# Mutating a minibinder against a Synechococcus acyltransferase

The starting design is a 91-residue minibinder that lays two helices against a largely hydrophobic patch of an acyltransferase from Synechococcus sp. LTW-R.

Target sequence, possibly a single domain: MPKNPRDGIFLVKAAARRYLQLVLMNTLPFSTWRVFVLRLCGVHIGKDCYVGFGVMVDTNYPELITIGNSVTISHSCYIFTHTQTPALSRLGKTFDSVKGVKLFSGAWIGASSLILPGAVVEEDCMVGAGSTVRGTLRKGCLYMGNPAKLVREIFRDSY

Starting binder: SHALKQAFRNVAELAEKVDPKNPDLLKDFFDALEKDLKQYRKENPGVASKEIDAILGIIKEFRKDPEDFAKHAGEKGLKEIAKLLKEIVAQ

Backbone model:
């Protein structure tokens, strides 16, 4: 279960993660170090991944993000695992959520894409630049748009 | 190269923020740092040799027993690495 977002320790950790990402994800020149920053923030990332400049992840629940092997996350992508409104917000009663994100091995996320809470990008799926991803994107396919929709099948080796 | 030197500046700050008690994070940090240090030494023979050798020595001690290093030497090791990286950058 997610921790209480009003907990002082929780807020300090989220602020620290925000600071690390804002400073280092735009200045570290090698993807290896950008991947390490995301791991330090709590993201689960496999081997041989590329993470571009300015990639950002949810500061509250980064541990709910699982990234497989050989995943490419192009520059300026943002991965969200929560929506939270002010305590008295009427919209919050309907839309506040905490949901994990899974990017399976071989996924390729095009630059400036938004990955929304609960998104699943299946194996070898490609997301076109500037897309907004929600729900499950089928393996071996190309998706594009806001919201991202199936464009075509890339691979026919589903078995 | 100046890209590696820029990386070392930021990595010195990272060393101060890594959980010194977490051997898996230490391993990931040391793997990346060792690769970059060896590349820097190849590109800049004779430059900052003492500092590079000292950092590689700390990493070697970690690899002998990662759990023991994290438990007993992680904080001190990371602080020394941060200091040495700043010295490399200053050259």
């Amino acid at each position: 279960m997610p921790k209480n977002p009003r907990d002082g320790i929780f807020l300090v950790k989220a602020a620290a993660r925000r600071y690390l990402q804002l400073v280092l994800m735009n200045t570290l020149p090698f993807s290896t170090w950008r991947v390490f920053v995301l791991r330090l923030c709590g993201v689960h990332i496999g081997k041989d991944c590329y993470v571009g400049f300015g990639v950002m992840v949810d500061t509250n629940y980064p541990e709910l993000i699982t990234i497989g092997n050989s995943v490419t996350i192009s520059h300026s992508c943002y991965i969200f695992t929560h929506t939270q409104t002010p305590a008295l917000s009427r919209l919050g009663k309907t839309f506040d959520s905490v949901k994990g994100v899974k990017l399976f091995s071989g996924a390729w996320i095009g630059a400036s894409s938004l990955i929304l809470p609960g998104a699943v990008v299946e194996e070898d799926c490609m997301v076109g630049a500037g897309s907004t991803v929600r729900g499950t994107l089928r393996k071996g396919c190309l998706y594009m748009g806001n919201p991202a929709k199936l464009v075509r099948e890339i691979f026919r080796d589903s078995y | 190269s100046h890209a590696l030197k820029q990386a070392f500046r930021n990595v010195a700050e990272l060393a101060e923020k890594v959980d010194p008690k977490n051997p898996d994070l230490l391993k990931d940090f040391f793997d990346a740092l060792e690769k970059d240090l060896k590349q820097y030494r190849k590109e800049n023979p004779g430059v900052a040799s003492k500092e590079i050798d000292a950092i590689l020595g700390i990493i070697k001690e970690f690899r002998k027993d990662p759990e023991d290093f994290a438990k007993h030497a992680g904080e001190k090791g990371l602080k020394e690495i941060a200091k040495l990286l700043k010295e490399i950058v200053a050259q």

The binder's first helix runs past target L20, L24 and the L28–P29–F30 loop, and its second reaches target R39 and L40. Both touch target W33 and F36.

All structures and binding changes here are computational predictions, not observations. Each candidate is built on and compared with the template, the best design so far. Mutations are always in the binder.

## N to L at position 10, D to F at position 36

For binding to the target, is this candidate an upgrade or a downgrade?

Prediction: A downgrade. Binder N10 and D36 hydrogen-bond to target T27 and W33, respectively. Neither hydrophobic replacement can do so, which may matter, but no reliable bound structure emerges to show it.

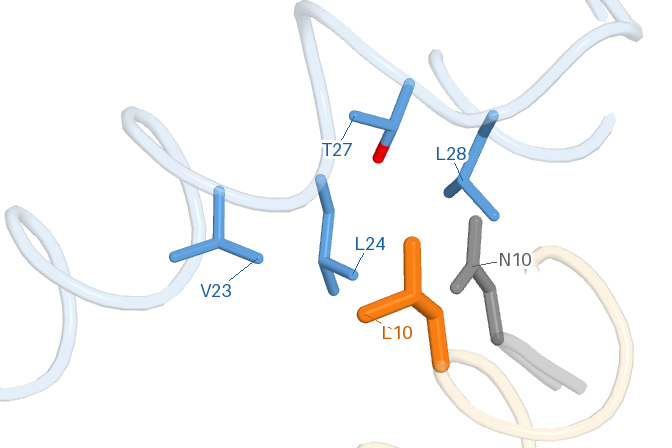
N to L at position 10 near target V23, L24, T27 and L28, with the old side chain gray, the new orange and target residues blue. The close-ups each come from a single predicted structure, whose polar contacts are dashed; the description keeps to bonds found in a majority of the models.

## E to I at position 13

Is binding diminished in this candidate?

Prediction: Yes, diminished. Binder E13 only grazes target L24. Isoleucine might seem a better partner for leucine, but its placement is uncertain and the loss goes unexplained.

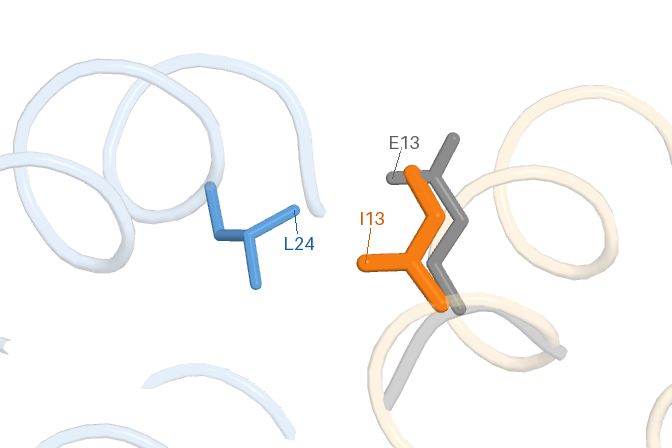
E to I at position 13, beside target L24.

## N to D at position 10, E to Q at position 16

Is binding preserved, improved, or reduced following these mutations?

Prediction: Preserved. Aspartate, shaped like asparagine, keeps the packing against target L24 and L28 and the hydrogen bond to T27. Position 16 makes no lasting contact either way. The template stays.

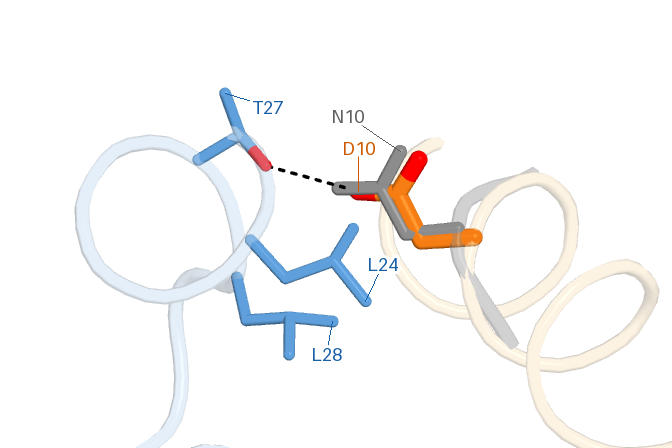
N to D at position 10, near target L24, T27 and L28.

## L to H at position 4

Is this candidate an upgrade or a downgrade?

Prediction: Neither; a sideways move. Histidine's flat ring rests against target F30, apparently an adequate substitute for leucine. The template keeps L4.

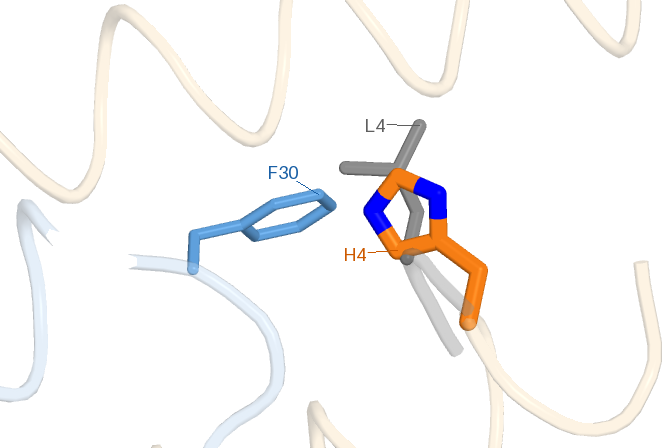
L to H at position 4, beside target F30.

## A to N at position 32

Does this mutation diminish binding?

Prediction: No; it is greatly enhanced. Like alanine, asparagine packs against target W33 from the second helix, but its amide also hydrogen-bonds to the backbone of target T32, a plausible source of the gain. Binder A3 additionally meets target P29. This candidate becomes the template.

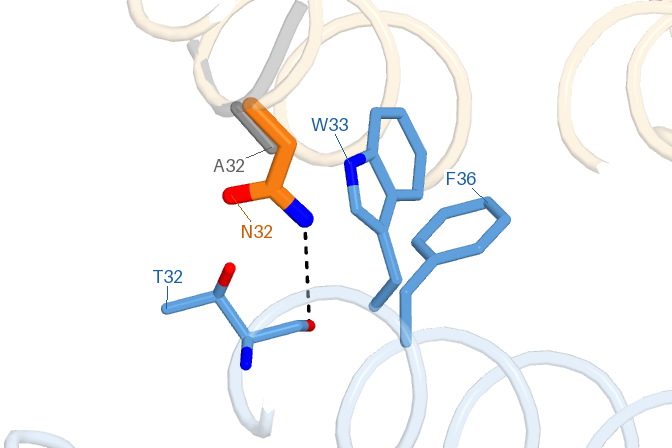
A to N at position 32, near target T32, W33 and F36.

## V to I at position 11

Is binding preserved, improved, or reduced?

Prediction: Reduced. Both residues touch target W33, but binder A3 loses target F30. The extra carbon may nudge the first helix out of place.

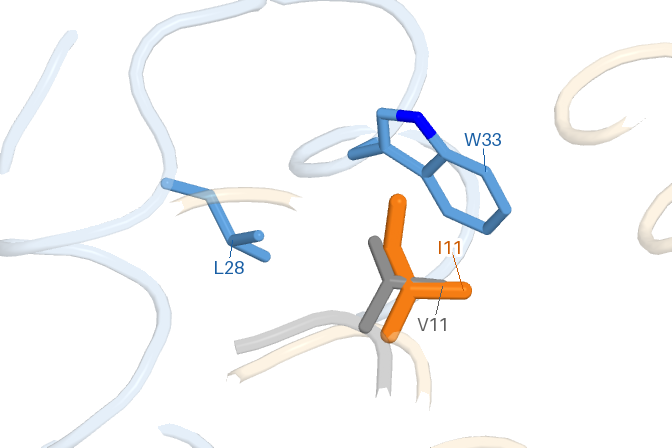
V to I at position 11, near target L28 and W33.

## L to N at position 25

Is this mutation an upgrade or a downgrade?

Prediction: A large downgrade. Binder L25 lies against target R39 and L40, a surface that polar asparagine probably covers poorly. The new complex is too uncertain to confirm this.

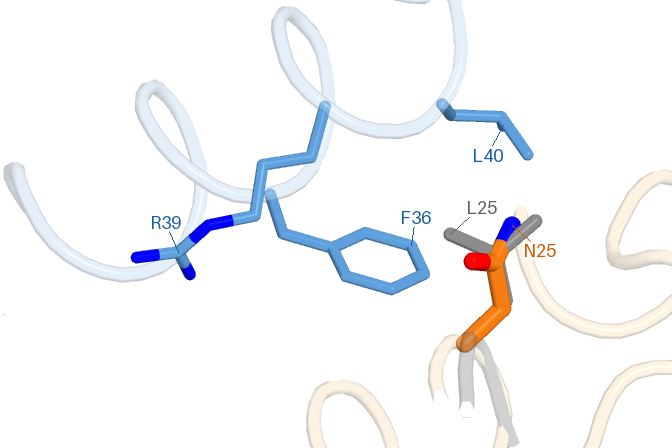
L to N at position 25, near target F36, R39 and L40.

## L to Q at position 4

Is binding diminished in this candidate?

Prediction: Yes, sharply. Glutamine fails to hold leucine's contact with target F30, and binder A3 loses it too. Since histidine is tolerated, the position seems to need a packing surface that a flexible amide lacks.

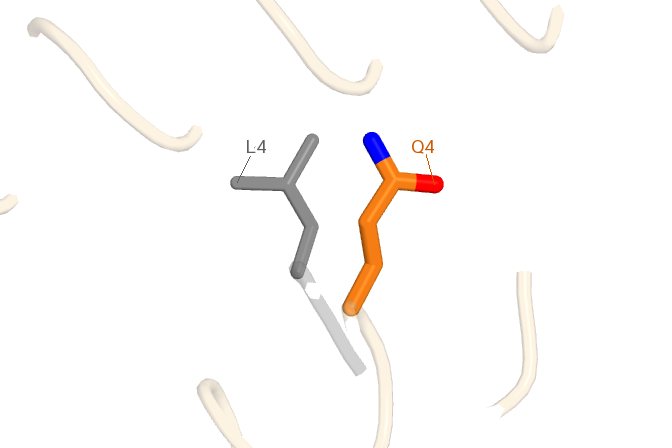
L to Q at position 4, with the old binder overlaid on the new pose and no target residue near enough to draw.

## A to G at position 7, V to L at position 11

Is binding preserved, improved, or reduced following this pair?

Prediction: Greatly reduced, with no dependable bound structure. Glycine removes the methyl group touching target P29 and F30, while leucine adds bulk beside target W33. Either could be responsible.

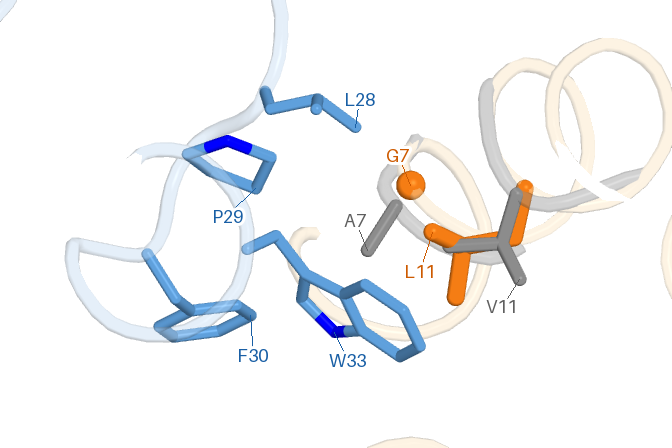
A to G at position 7 and V to L at position 11, near target L28, P29, F30 and W33.

## V to L at position 11

Alone, is this mutation an upgrade or a downgrade?

Prediction: A large downgrade, even without the glycine. Leucine still touches target W33, but binder A7 loses target F30. Both enlargements of V11 thus cost a contact with that loop, suggesting a space sized for valine.

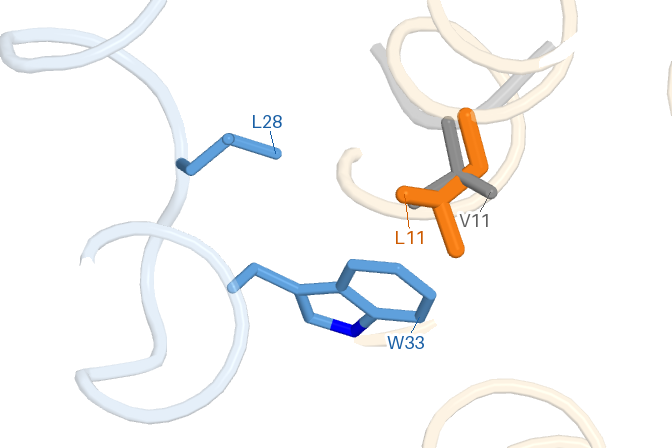
V to L at position 11, near target L28 and W33.

## N to Y at position 10, D to M at position 36

Do these mutations diminish binding?

Prediction: Yes, severely. Tyrosine packs against target V23, L24 and T27, and methionine against W33, but both original hydrogen bonds disappear. Although binder N32 gains contact with target T32, binder A3 and A7 lose contacts with the P29–F30 loop. Neither mutation can be singled out.

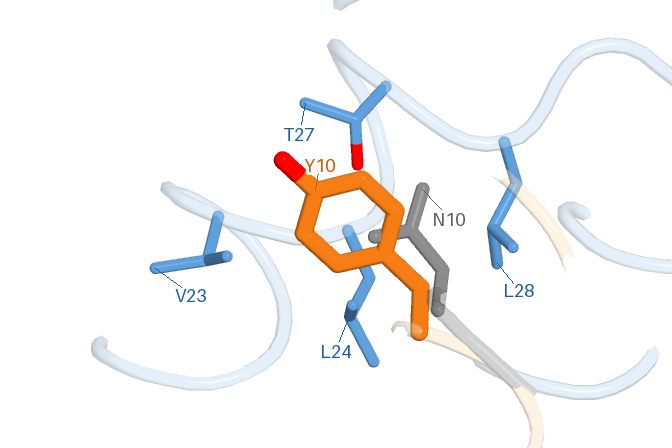
N to Y at position 10, near target V23, L24, T27 and L28.

## D to P at position 19

Is binding preserved, improved, or reduced?

Prediction: Improved. In the loop between the binder's helices, aspartate has no stable target partner. Proline lays its nonpolar ring against target L40 and may stiffen the loop, apparently outweighing binder A3's lost contact with target P29. The template now carries P19.

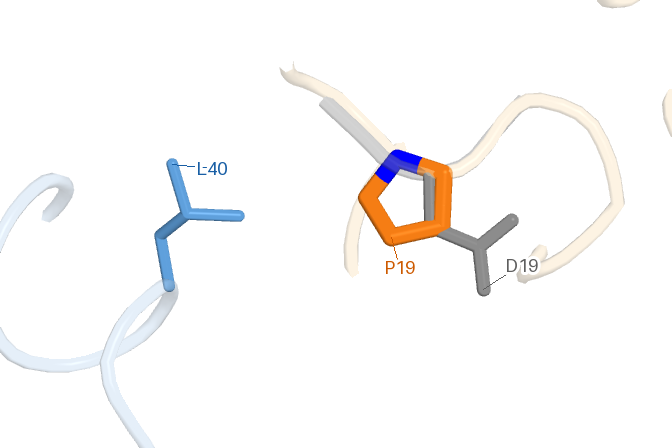
D to P at position 19, beside target L40.

## N to P at position 10, D to E at position 28

Is this pair an upgrade or a downgrade?

Prediction: An upgrade. Proline packs against target T27 and L28, giving up L24 and the hydrogen bond, which is evidently dispensable here. Binder D28 touches only target F36 in this template; the longer glutamate also reaches R39 and forms a salt bridge. Their shares of the gain are unknown, and both enter the template.

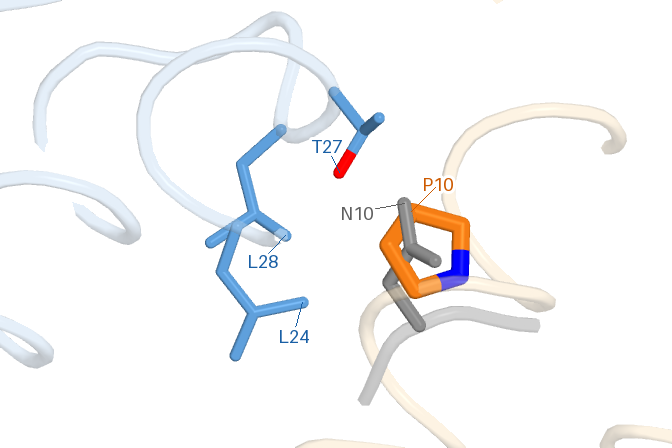
N to P at position 10, near target L24, T27 and L28.

## F to Q at position 29

Is binding diminished in this candidate?

Prediction: Yes, greatly. Binder F29 packs against target W33 and F36. Glutamine probably cannot replace a ring in this aromatic cluster, though its own placement is unresolved.

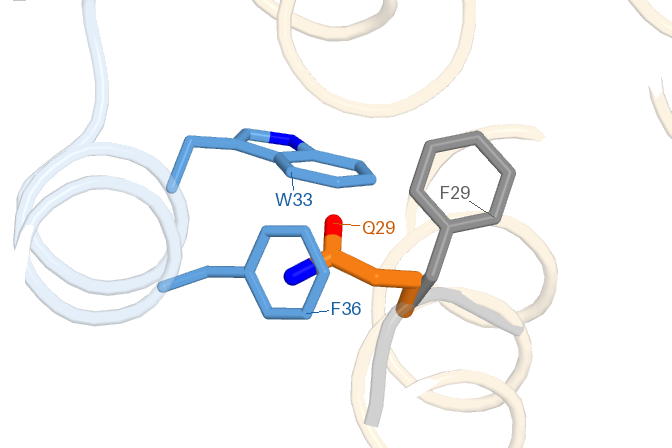
F to Q at position 29, overlaid on the earlier design's pose near target W33 and F36.

## V to H at position 18, F to Y at position 29

Is binding preserved, improved, or reduced following these mutations?

Prediction: Reduced. Tyrosine retains target W33 and F36, but position 18 moves from F36 to target Y19 and L20. Despite new contacts elsewhere, binder L14, K17 and P19 lose target V37, L20 and L40, respectively. Either mutation could drive this rearrangement.

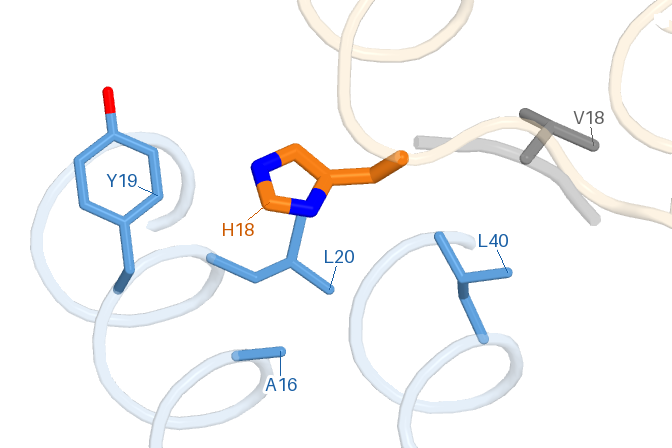
V to H at position 18, with the old binder overlaid on the new pose, near target Y19, L20 and L40.

## L to G at position 14

Is this mutation an upgrade or a downgrade?

Prediction: A large downgrade, without a trustworthy bound structure. Binder L14 nestles among target L24, W33, F36 and V37. Glycine likely leaves a cavity and loosens the helix.

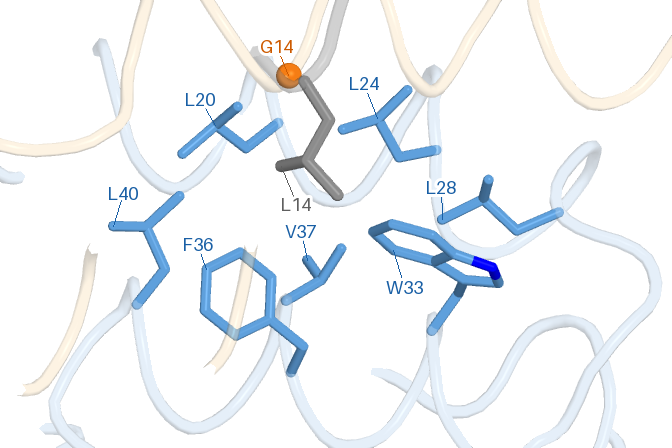
L to G at position 14, near target L24, W33, F36 and V37.

## E to I at position 13, K to F at position 17

Do these mutations diminish binding?

Prediction: No; it is enhanced. Isoleucine packs against target L24, which glutamate only brushes. Phenylalanine keeps lysine's contact with target L20 and adds Y19, while binder A3 regains target F30. Isoleucine alone fares worse on the starting design, so its value may depend on F17 or the intervening mutations. Both are kept.

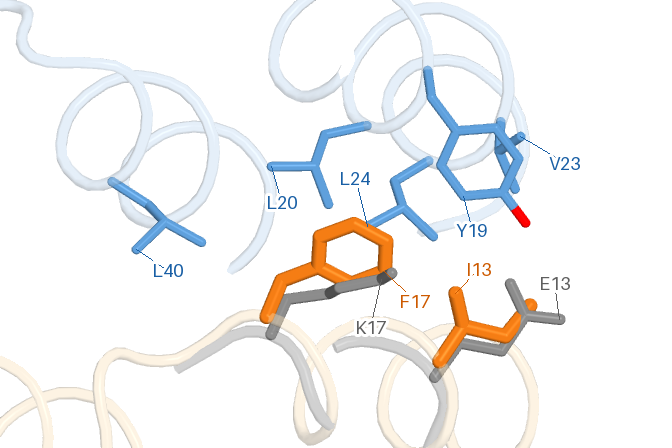
E to I at position 13 and K to F at position 17, near target Y19, L20, V23 and L24.

## What this target wants

The last candidate is the best overall, with a confidently modelled interface and far better predicted binding than the start. Its new residues are P10, I13, F17, P19, E28 and N32.

Final binder: SHALKQAFRPVAILAEFVPPKNPDLLKEFFDNLEKDLKQYRKENPGVASKEIDAILGIIKEFRKDPEDFAKHAGEKGLKEIAKLLKEIVAQ

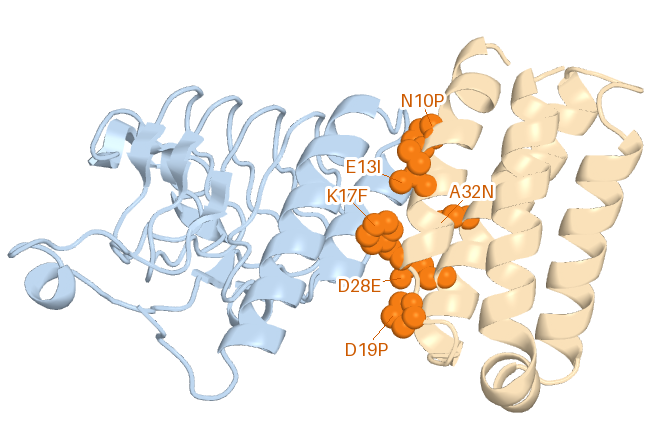
The final complex, with the target pale blue, the binder pale orange and mutated side chains as orange spheres.

The predictions favor a closely fitted hydrophobic core around target W33 and F36: valine at binder position 11, leucine at 14 and phenylalanine at 29. Binder L4 (or histidine) and the small A7 cover the target's P29–F30 loop. Nonpolar P19 extends coverage to target L40, as the I13–F17 pair does to Y19, L20 and L24.

Polar residues are favored where they find partners. Binder E28, introduced with P10, pairs with target R39, and D36 hydrogen-bonds to target W33. Binder N32 brings the largest predicted gain, although the final model retains only its W33 packing and not the backbone hydrogen bond.

The predictions argue against enlarging binder V11, putting glycine at 14, glutamine at 4 or 29, or placing bulky hydrophobic residues at 10 and 36 together. They also disfavor asparagine at 25, even though L25 makes no steady target contact in the final model.